# Reading a nanobody interface on a bacterial NUDIX hydrolase

The target was a bacterial NUDIX hydrolase, from a family of enzymes that cleave nucleoside diphosphate derivatives. The site on it combined helices, strands and loops, mixing aromatic rings and methionines with positively charged side chains.

Target sequence, possibly one domain of the enzyme: MKTIDIVGENYCGNWDKTRTACRGIVIDGDRILLSYAAKTNQWMIPGGGLESNESDEECCIREIAEETGIVVETSQCLLEIDEYYGDWKWVNRYFNCKAIGTTEIKQTEREIQVGMEPRWLEISEIKNIFSQYDSYKGIHEMRSGMYLREYTALSELINSNK

The starting binder, a 120-residue nanobody: EVQLVESGGGVVQPGGSLRLSCAASGFTFSKYNMYWYRQAAGIERELIASINTKGKAGYVDSVKGRFTISRDNSENTMYLQMNSLRAEDTGLYYCAALNIEDGPDIARYWGQGTLVTVSS

Predicted complex (target, then binder):
């Protein structure tokens, strides 16, 4: 497993708060599964927060199913990206996933408000979108950070070439 | 219950001014980064302005120099002063809130929007 650090400009130099999220790379041919917040035009690799009494793999499978309705089986964790903002460390664990079925989407109120929906995109198209992370600097720091993280994850996991 | 309520929209001629307000309740306003989005008919919401918890403002190029975002933490209210309005500024204006403690995910809270129409 590879670990990459992303250090935000507002990081205070230490952390005493942390959360872990598990995120799944689901590829079918040249396409990758994404969560899309249609009302804000915001793209994300599907995933979400680790809950008590579940493994990282269980978290990844559960979150993808809830957000996208795609049932997956997952590999071991391939990549961890740790983000440091303020006094927080945000742990992001990435898995290769294979789609094996479908189920009912179970959206939170927050996801409904932004029109969250699953989308399959060409991998090159979403890499171009996430590569625009600098355009959000000074305007939307959290989106800038998220797009940099997702661009980094795709660059590490898809560009591995074999 | 959390609410964000926009107000101050209306009809104005090109070159005119409007001041929008976003009144917040049900959460600790001072801990949230605040944002204005707008949505013209047939397109997605676009981010136009931001103000962080320390009062630092950011703007997209299309509104820079014409719009001013501000916040009053004692009144739990964010404002958008819009000057030199143009026809392309017509749309629904939404406020949104995101706390760093929610992580670098989608905005946590949204308002219902207020309509701004710029026409002669």
């Amino acid at each position: 497993m590879k670990t990459i650090d992303i250090v935000g400009e507002n990081y205070c130099g230490n952390w005493d708060k942390t959360r872990t999220a598990c995120r799944g790379i689901v590829i079918d041919g040249d396409r990758i599964l994404l969560s899309y917040a249609a009302k804000t035009n915001q793209w994300m690799i599907p995933g979400g927060g680790l809950e008590s009494n579940e493994s990282d793999e269980e978290c990844c499978i559960r979150e993808i199913a809830e957000e996208t309705g795609i049932v997956v089986e997952t590999s071991q964790c391939l990549l961890e990206i740790d983000e440091y903002y303020g006094d927080w460390k945000w742990v992001n664990r990435y898995f290769n996933c294979k789609a094996i079925g479908t189920t009912e989407i179970k959206q939170t109120e927050r996801e409904i408000q932004v029109g969250m929906e699953p989308r399959w995109l060409e991998i090159s198209e979403i890499k171009n979108i996430f590569s625009q992370y600098d355009s959000y600097k000074g305007i939307h720091e959290m989106r800038s950070g998220m797009y940099l993280r997702e661009y980094t994850a795709l660059s590490e996991l898809i560009n591995s070439n074999k | 219950e959390v609410q964000l309520v926009e107000s101050g929209g209306g009809v104005v001629q090109p070159g005119g001014s409007l001041r929008l307000s976003c009144a917040a309740s049900g959460f600790t306003f001072s801990k949230y980064n605040m944002y204005w989005y707008r949505q013209a008919a047939g397109i997605e919401r676009e981010l136009i302005a931001s103000i962080n918890t320390k009062g630092k403002a950011g703007y997209v190029d299309s509104v820079k120099g014409r719009f001013t975002i501000s916040r009053d933490n004692s009144e739990n209210t964010m404002y958008l002063q819009m000057n030199s309005l143009r026809a392309e500024d017509t749309g629904l204006y939404y406020c949104a809130a995101l706390n760093i403690e929610d992580g670098p995910d989608i905005a946590r809270y949204w308002g219902q929007g207020t309509l701004v129409t710029v026409s002669s």

Each variant was compared with the current lead, the best design up to that point. All structures and changes in binding were predicted by computation, and none was measured. Residues are numbered sequentially along each chain, without an antibody numbering scheme.

## CDR3 and the target surface beneath it

The first variant changed binder isoleucine 100 to leucine in CDR3, the third binding loop, and its predicted grip was no tighter or looser than before. Both side chains rested against target Tyr85 and Met142, and leucine also reached target Trp88. The two hydrophobic isomers seemed interchangeable, and the starting design remained the lead.

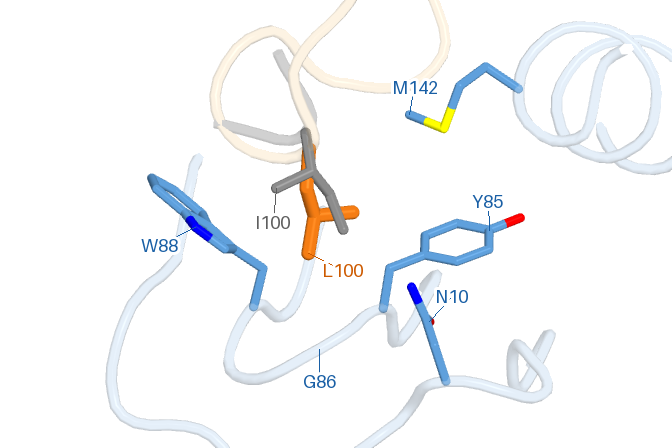
Isoleucine 100 (gray) to leucine (orange), with target residues in blue, including Tyr85, Trp88 and Met142. Throughout, dashed lines are the polar contacts of just the one model drawn; some don't hold up in repeat predictions, and the text doesn't count them.

Mutating binder asparagine 99 to glycine was predicted to improve binding greatly. Asn99 had no stable contact with the target, and glycine only grazed target Met142. Further along the loop, however, binder Pro104 gained contacts with target Glu83, Tyr85 and Met146, while binder Glu44 left target Asn41. Glycine allows backbone angles that other residues resist, which may have let CDR3 settle differently. This variant became the current lead.

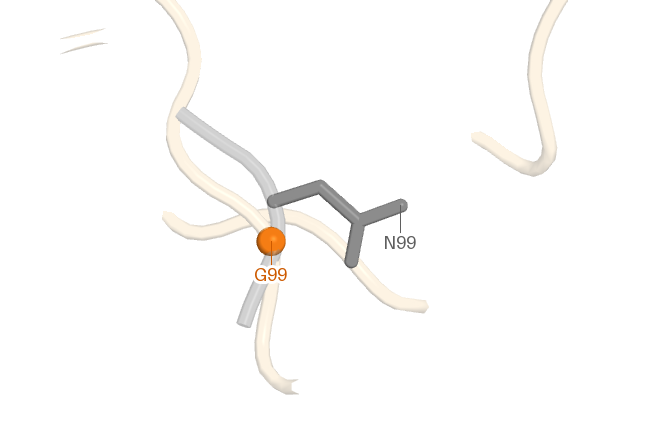
Asparagine 99 to glycine, with no target residue close enough to be drawn.

Between the current lead and a variant changing binder arginine 108 to phenylalanine, the better predicted binder was the lead, by far. Arg108 had lain against target Arg110, whereas the ring met target His140. New contacts formed elsewhere, but binder Tyr37 left target Thr40, and the backbone hydrogen bond between binder Arg45 and target Lys39 broke. The mutation appeared to shift the nanobody at the expense of these framework contacts.

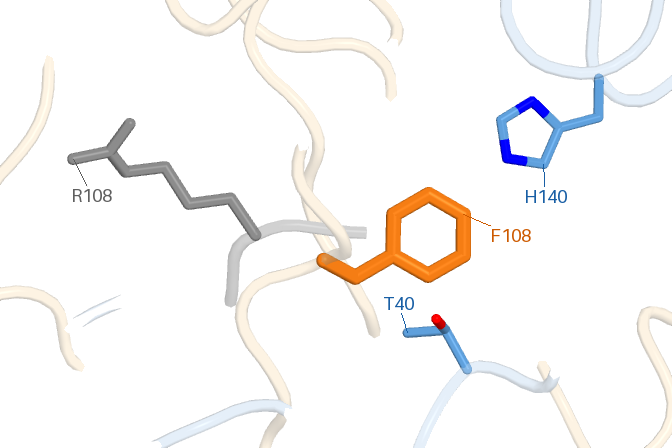
Arginine 108 to phenylalanine near target Thr40 and His140, with the old binder laid onto the new pose.

In this binder, changing proline 104 to isoleucine did not appreciably alter computed binding. Proline had touched target Glu83, Tyr85, Met142, Gly145 and Met146, with a backbone hydrogen bond to target Arg149. Isoleucine traded all of that for contact with target Arg110. Gains elsewhere, including a backbone hydrogen bond between binder Ile100 and target Trp90, may have compensated. The lead kept proline.

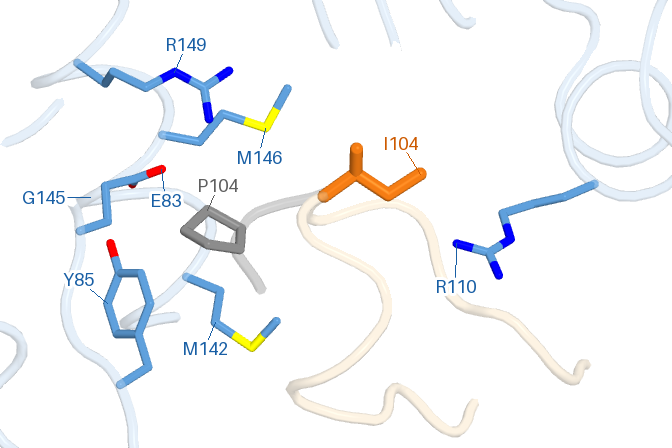
Proline 104 to isoleucine, with target residues including Tyr85, Arg110, Met146 and Arg149.

Binder isoleucine 100 to leucine, now tried alongside Gly99, came out level with the current lead in the predictions. In this background Ile100 only brushed the target, while leucine sat against target Tyr85 and Trp88 and made a backbone hydrogen bond to target Trp90. The closer contact brought no clear advantage, and the mutation was not kept.

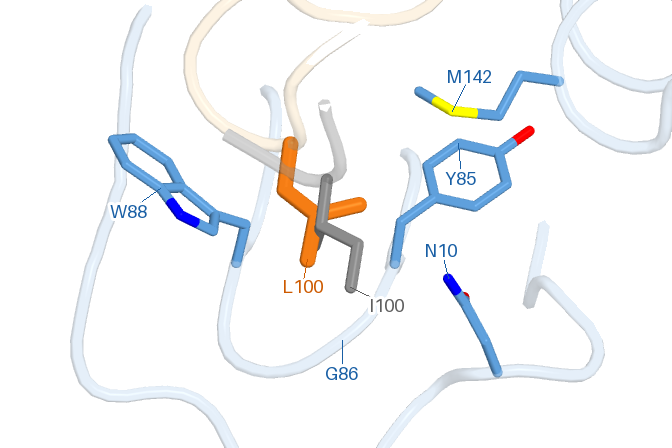
Isoleucine 100 to leucine beside target Asn10, Tyr85, Gly86, Trp88 and Met142.

According to the structural model, changing binder isoleucine 106 to methionine decreased binding. Both residues touched target Met44 and Met116 and made a backbone hydrogen bond to target Arg110. Methionine leaned on target Val114 in place of Arg110, and binder Arg108 also lost contact with that arginine. This hydrophobic patch may prefer a compact, branched side chain to a long, flexible one.

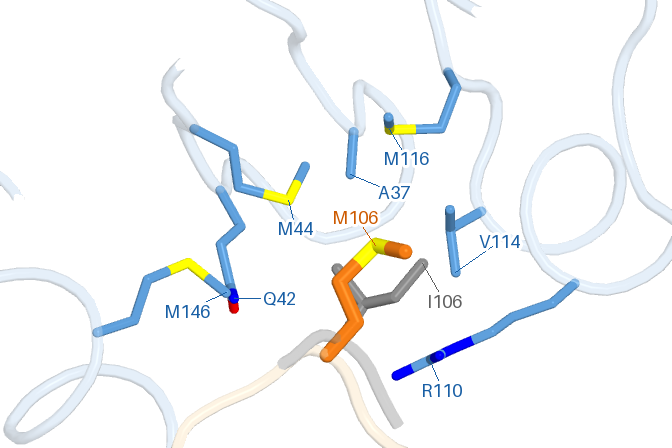
Isoleucine 106 to methionine, with target residues including Met44, Arg110, Val114 and Met116.

With binder leucine 98 changed to valine, the modelled grip was far looser than before. Valine still touched target Met142, as leucine had. However, binder Pro104 lost target Glu83 and Met146, and binder Asp105 lost a salt bridge to target Arg110. Shortening the side chain at the base of CDR3 may have displaced the rest of the loop.

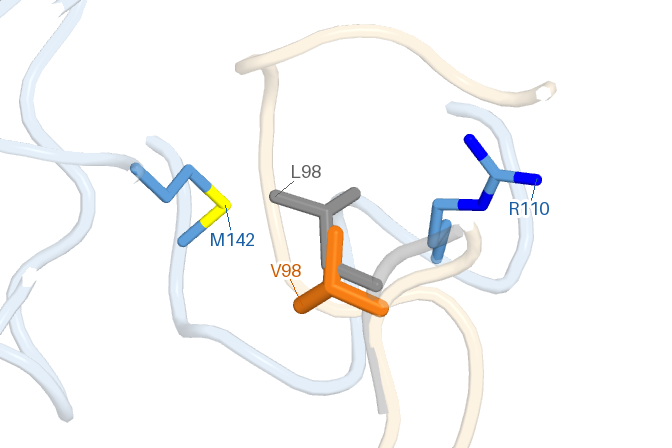
Leucine 98 to valine, shown with target Arg110 and Met142.

Changing binder proline 104 to asparagine was expected to improve binding. Like isoleucine, asparagine left the patch around target Tyr85 and Met146 for target Arg110, but its amide formed a hydrogen bond there. Binder Tyr37 also gained a hydrogen bond to target Arg143, although the salt bridge from binder Asp105 to target Arg110 was lost. A polar partner for the arginine plausibly made the difference, and Asn104 joined Gly99 in the current lead.

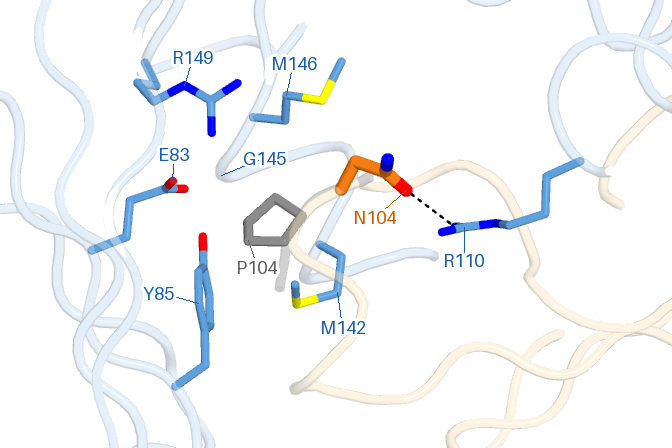
Proline 104 to asparagine, with target residues including Tyr85, Arg110, Met146 and Arg149.

## Around the target's His140 loop and adjoining helix

Of the current lead and a variant changing binder tyrosine 35 to aspartate, the better predicted binder was the variant. In CDR1, tyrosine had rested against target His140, while aspartate hydrogen-bonded to it. Nearby, binder Ser50 gained contact with that histidine, and binder Leu47 moved from target Ile139 to Tyr136. A small hydrogen-bond acceptor probably suited the histidine and left room for its neighbours. Asp35 was carried forward.

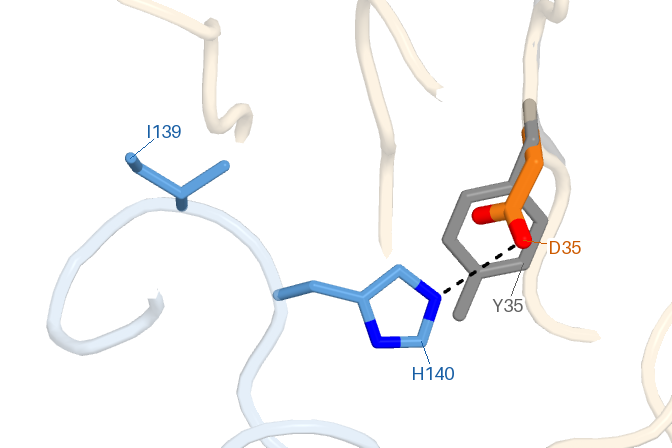
Tyrosine 35 to aspartate beside target Ile139 and His140.

In this binder, mutating aspartate 105 to glutamate sharply reduced predicted binding. From CDR3, Asp105 had hydrogen-bonded to target Gln42 through both backbone and side chain, formed a salt bridge with target Arg143, and touched target Met142 and Met146. Glutamate kept only the backbone bond and the Met142 contact, and binder Arg45 lost its backbone bond to target Lys39. Since the charge was unchanged, the extra carbon probably put the carboxylate out of position.

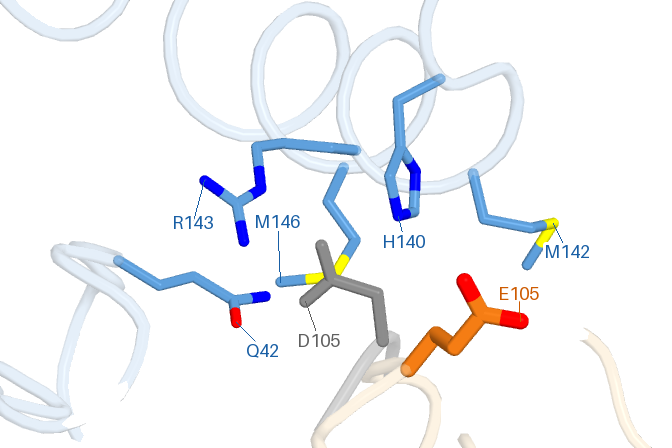
Aspartate 105 to glutamate among target Gln42, His140, Met142, Arg143 and Met146.

The model indicated that changing binder leucine 98 to tyrosine left binding essentially unaffected. Tyrosine preserved the contact with target Met142 and added a hydrogen bond to target His140, while binder Ile100 lost target Tyr85. There seemed to be room for a larger residue but no net benefit, so leucine stayed.

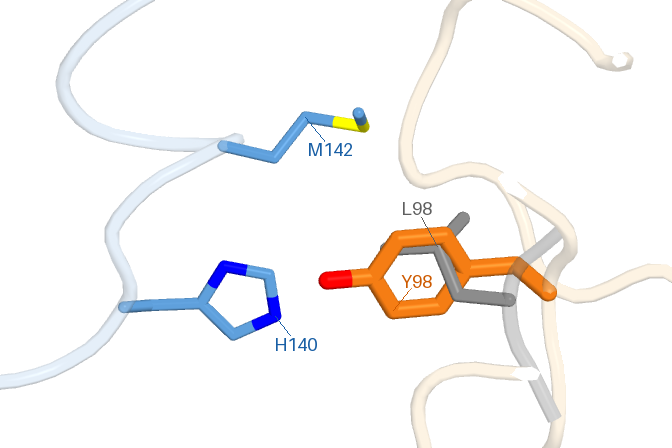
Leucine 98 to tyrosine beside target His140 and Met142.

Changing binder tyrosine 59 to leucine gave a variant expected to test level with the current lead. This CDR2 tyrosine only skimmed target Gly138 and Ile139, and leucine skimmed Ile139 alone. There was probably little to gain or lose at this edge of the interface, and the lead was unchanged.

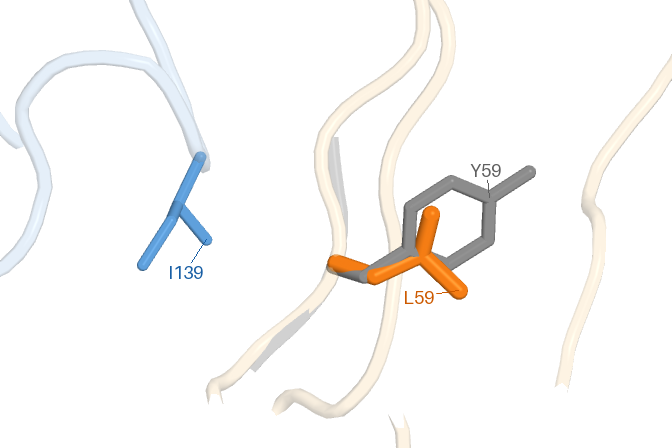
Tyrosine 59 to leucine near target Ile139.

## CDR3 and CDR2 across the target's strands and their surroundings

After a change of binder glutamate 101 to aspartate, the computed grip was neither tighter nor looser. Both acids lay against target Trp88, and binder Ala107 gained a backbone hydrogen bond to target Arg110. Unlike position 105, this CDR3 position seemed indifferent to the length of its acid. Glutamate was retained.

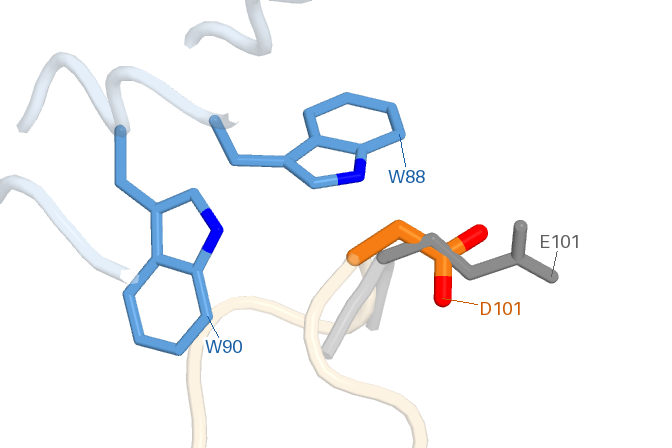
Glutamate 101 to aspartate beside target Trp88 and Trp90.

Mutating binder aspartate 105 to tyrosine was predicted to compromise binding. The ring still touched target Met142 and Met146, the backbone still bonded to target Gln42, and a new hydrogen bond reached target Glu83. As with glutamate, though, the salt bridge to target Arg143 and the side-chain bond to Gln42 disappeared, along with the backbone bond between binder Arg45 and target Lys39. Those shared losses suggested that aspartate's particular geometry mattered.

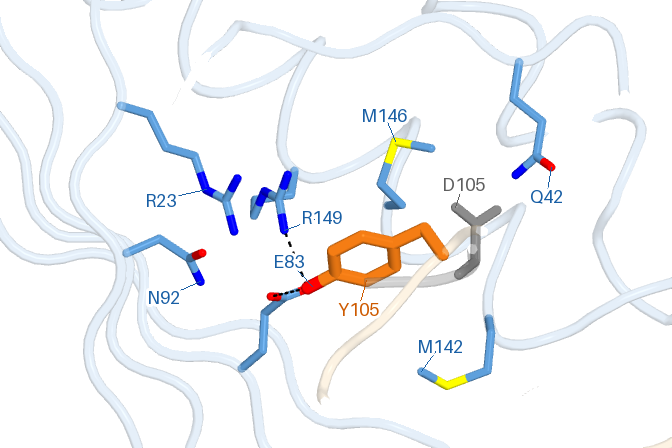
Aspartate 105 to tyrosine, with target residues including Gln42, Glu83, Met142 and Met146.

When binder glutamate 101 to tyrosine was set against the current lead, the lead was much the better predicted binder. Tyrosine left target Trp88 for target Arg110. Binder Asp102 lost contact with that arginine, and binder Ile100 lost its backbone hydrogen bond to target Trp90, despite gaining hydrophobic contacts. The bulky, uncharged ring apparently rearranged the loop in a way that aspartate had not.

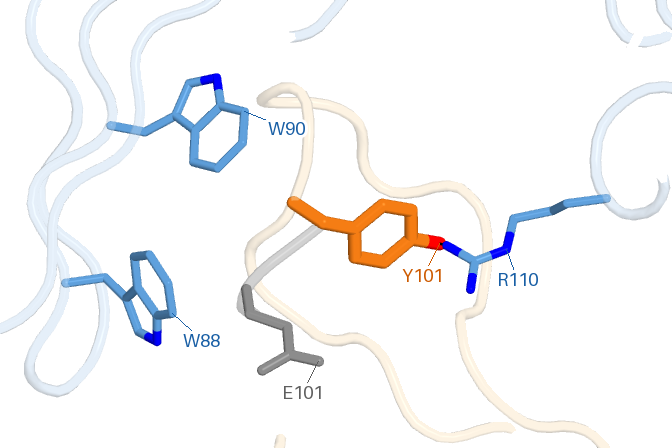
Glutamate 101 to tyrosine, shown with target Trp88, Trp90 and Arg110.

In the binder's CDR2, changing threonine 53 to asparagine made no real difference to modelled binding. A glancing contact with target Asn10 became a hydrogen bond, and binder Gly103 gained a backbone bond to target Arg149. Peripheral hydrogen bonds often just replace bonds to water, which may explain the tie. The mutation was not adopted.

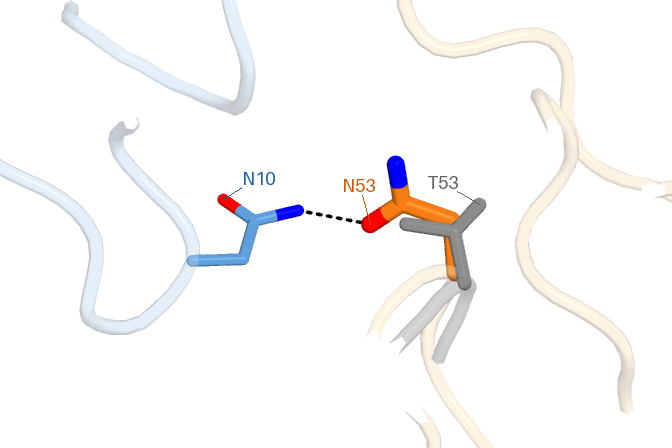
Threonine 53 to asparagine beside target Asn10.

According to the model, mutating binder leucine 98 to glycine decreased binding greatly. The contact with target Met142 vanished, binder Asp105 lost target Met146, and binder Ile106 lost target Met116. Together with the valine and tyrosine variants, this suggested that position 98 needed at least leucine's reach to support CDR3 against the target.

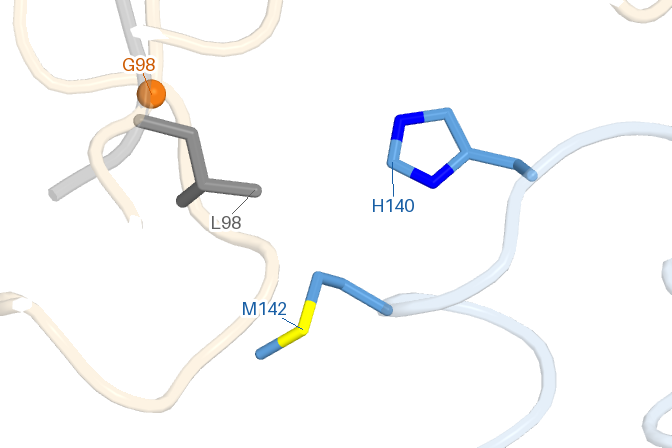
Leucine 98 to glycine near target His140 and Met142.

A variant changing binder isoleucine 106 to tyrosine was expected to fall behind the current lead if tested. Tyrosine kept the contacts with target Met44, Val114 and Met116, but gave up target Gln42 and pressed against target Arg110. Binder Asn104 lost its hydrogen bond to that arginine, and binder Asp105 lost its salt bridge to target Arg143. Fitting the ring in seemed to cost the neighbours their polar contacts.

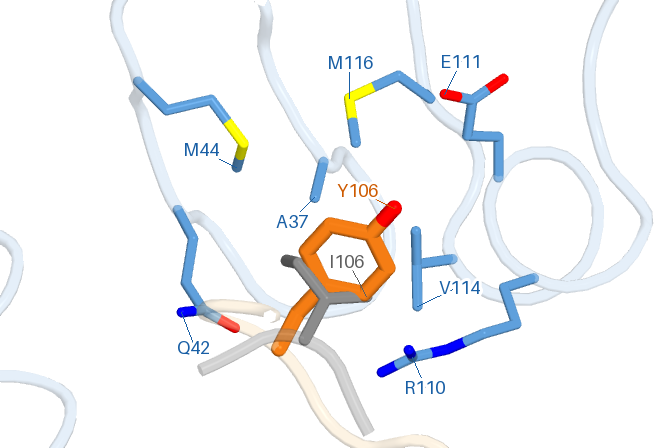
Isoleucine 106 to tyrosine, with target residues including Gln42, Met44, Arg110, Val114 and Met116.

## The whole interface

The best design overall carried three mutations: tyrosine 35 to aspartate, asparagine 99 to glycine and proline 104 to asparagine. It was predicted to bind far better than the starting nanobody, and its interface was modelled with confidence.

Its sequence: EVQLVESGGGVVQPGGSLRLSCAASGFTFSKYNMDWYRQAAGIERELIASINTKGKAGYVDSVKGRFTISRDNSENTMYLQMNSLRAEDTGLYYCAALGIEDGNDIARYWGQGTLVTVSS

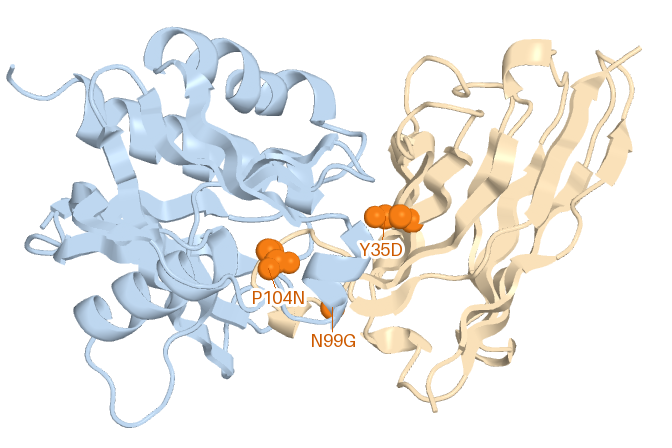
The final complex, with the target pale blue, the binder pale orange and the side chains that differ from the start as orange spheres.

The predictions favored small, well-placed polar side chains on the binder: Asp35 for target His140, Asn104 for target Arg110, and Asp105 for target Gln42 and Arg143. Beside these, they favored hydrophobic residues of a fitting size. Binder position 98 needed leucine or something as substantial as tyrosine against target Met142, and position 106 did best with isoleucine against target Met44, Val114 and Met116. At the target's aromatic strands, isoleucine or leucine served at binder position 100, and either acid at 101.

The predictions also favored glycine at binder position 99, probably for the loop shape it allowed, and arginine over phenylalanine at 108, with the framework held against target Lys39 and Thr40. The changes to avoid in the binder were shrinking residue 98, enlarging 105, and placing tyrosine at 101 or methionine or tyrosine at 106. Each of these also disturbed contacts beyond the mutated residue, so a side chain for this target was best judged by its effect on the whole predicted interface.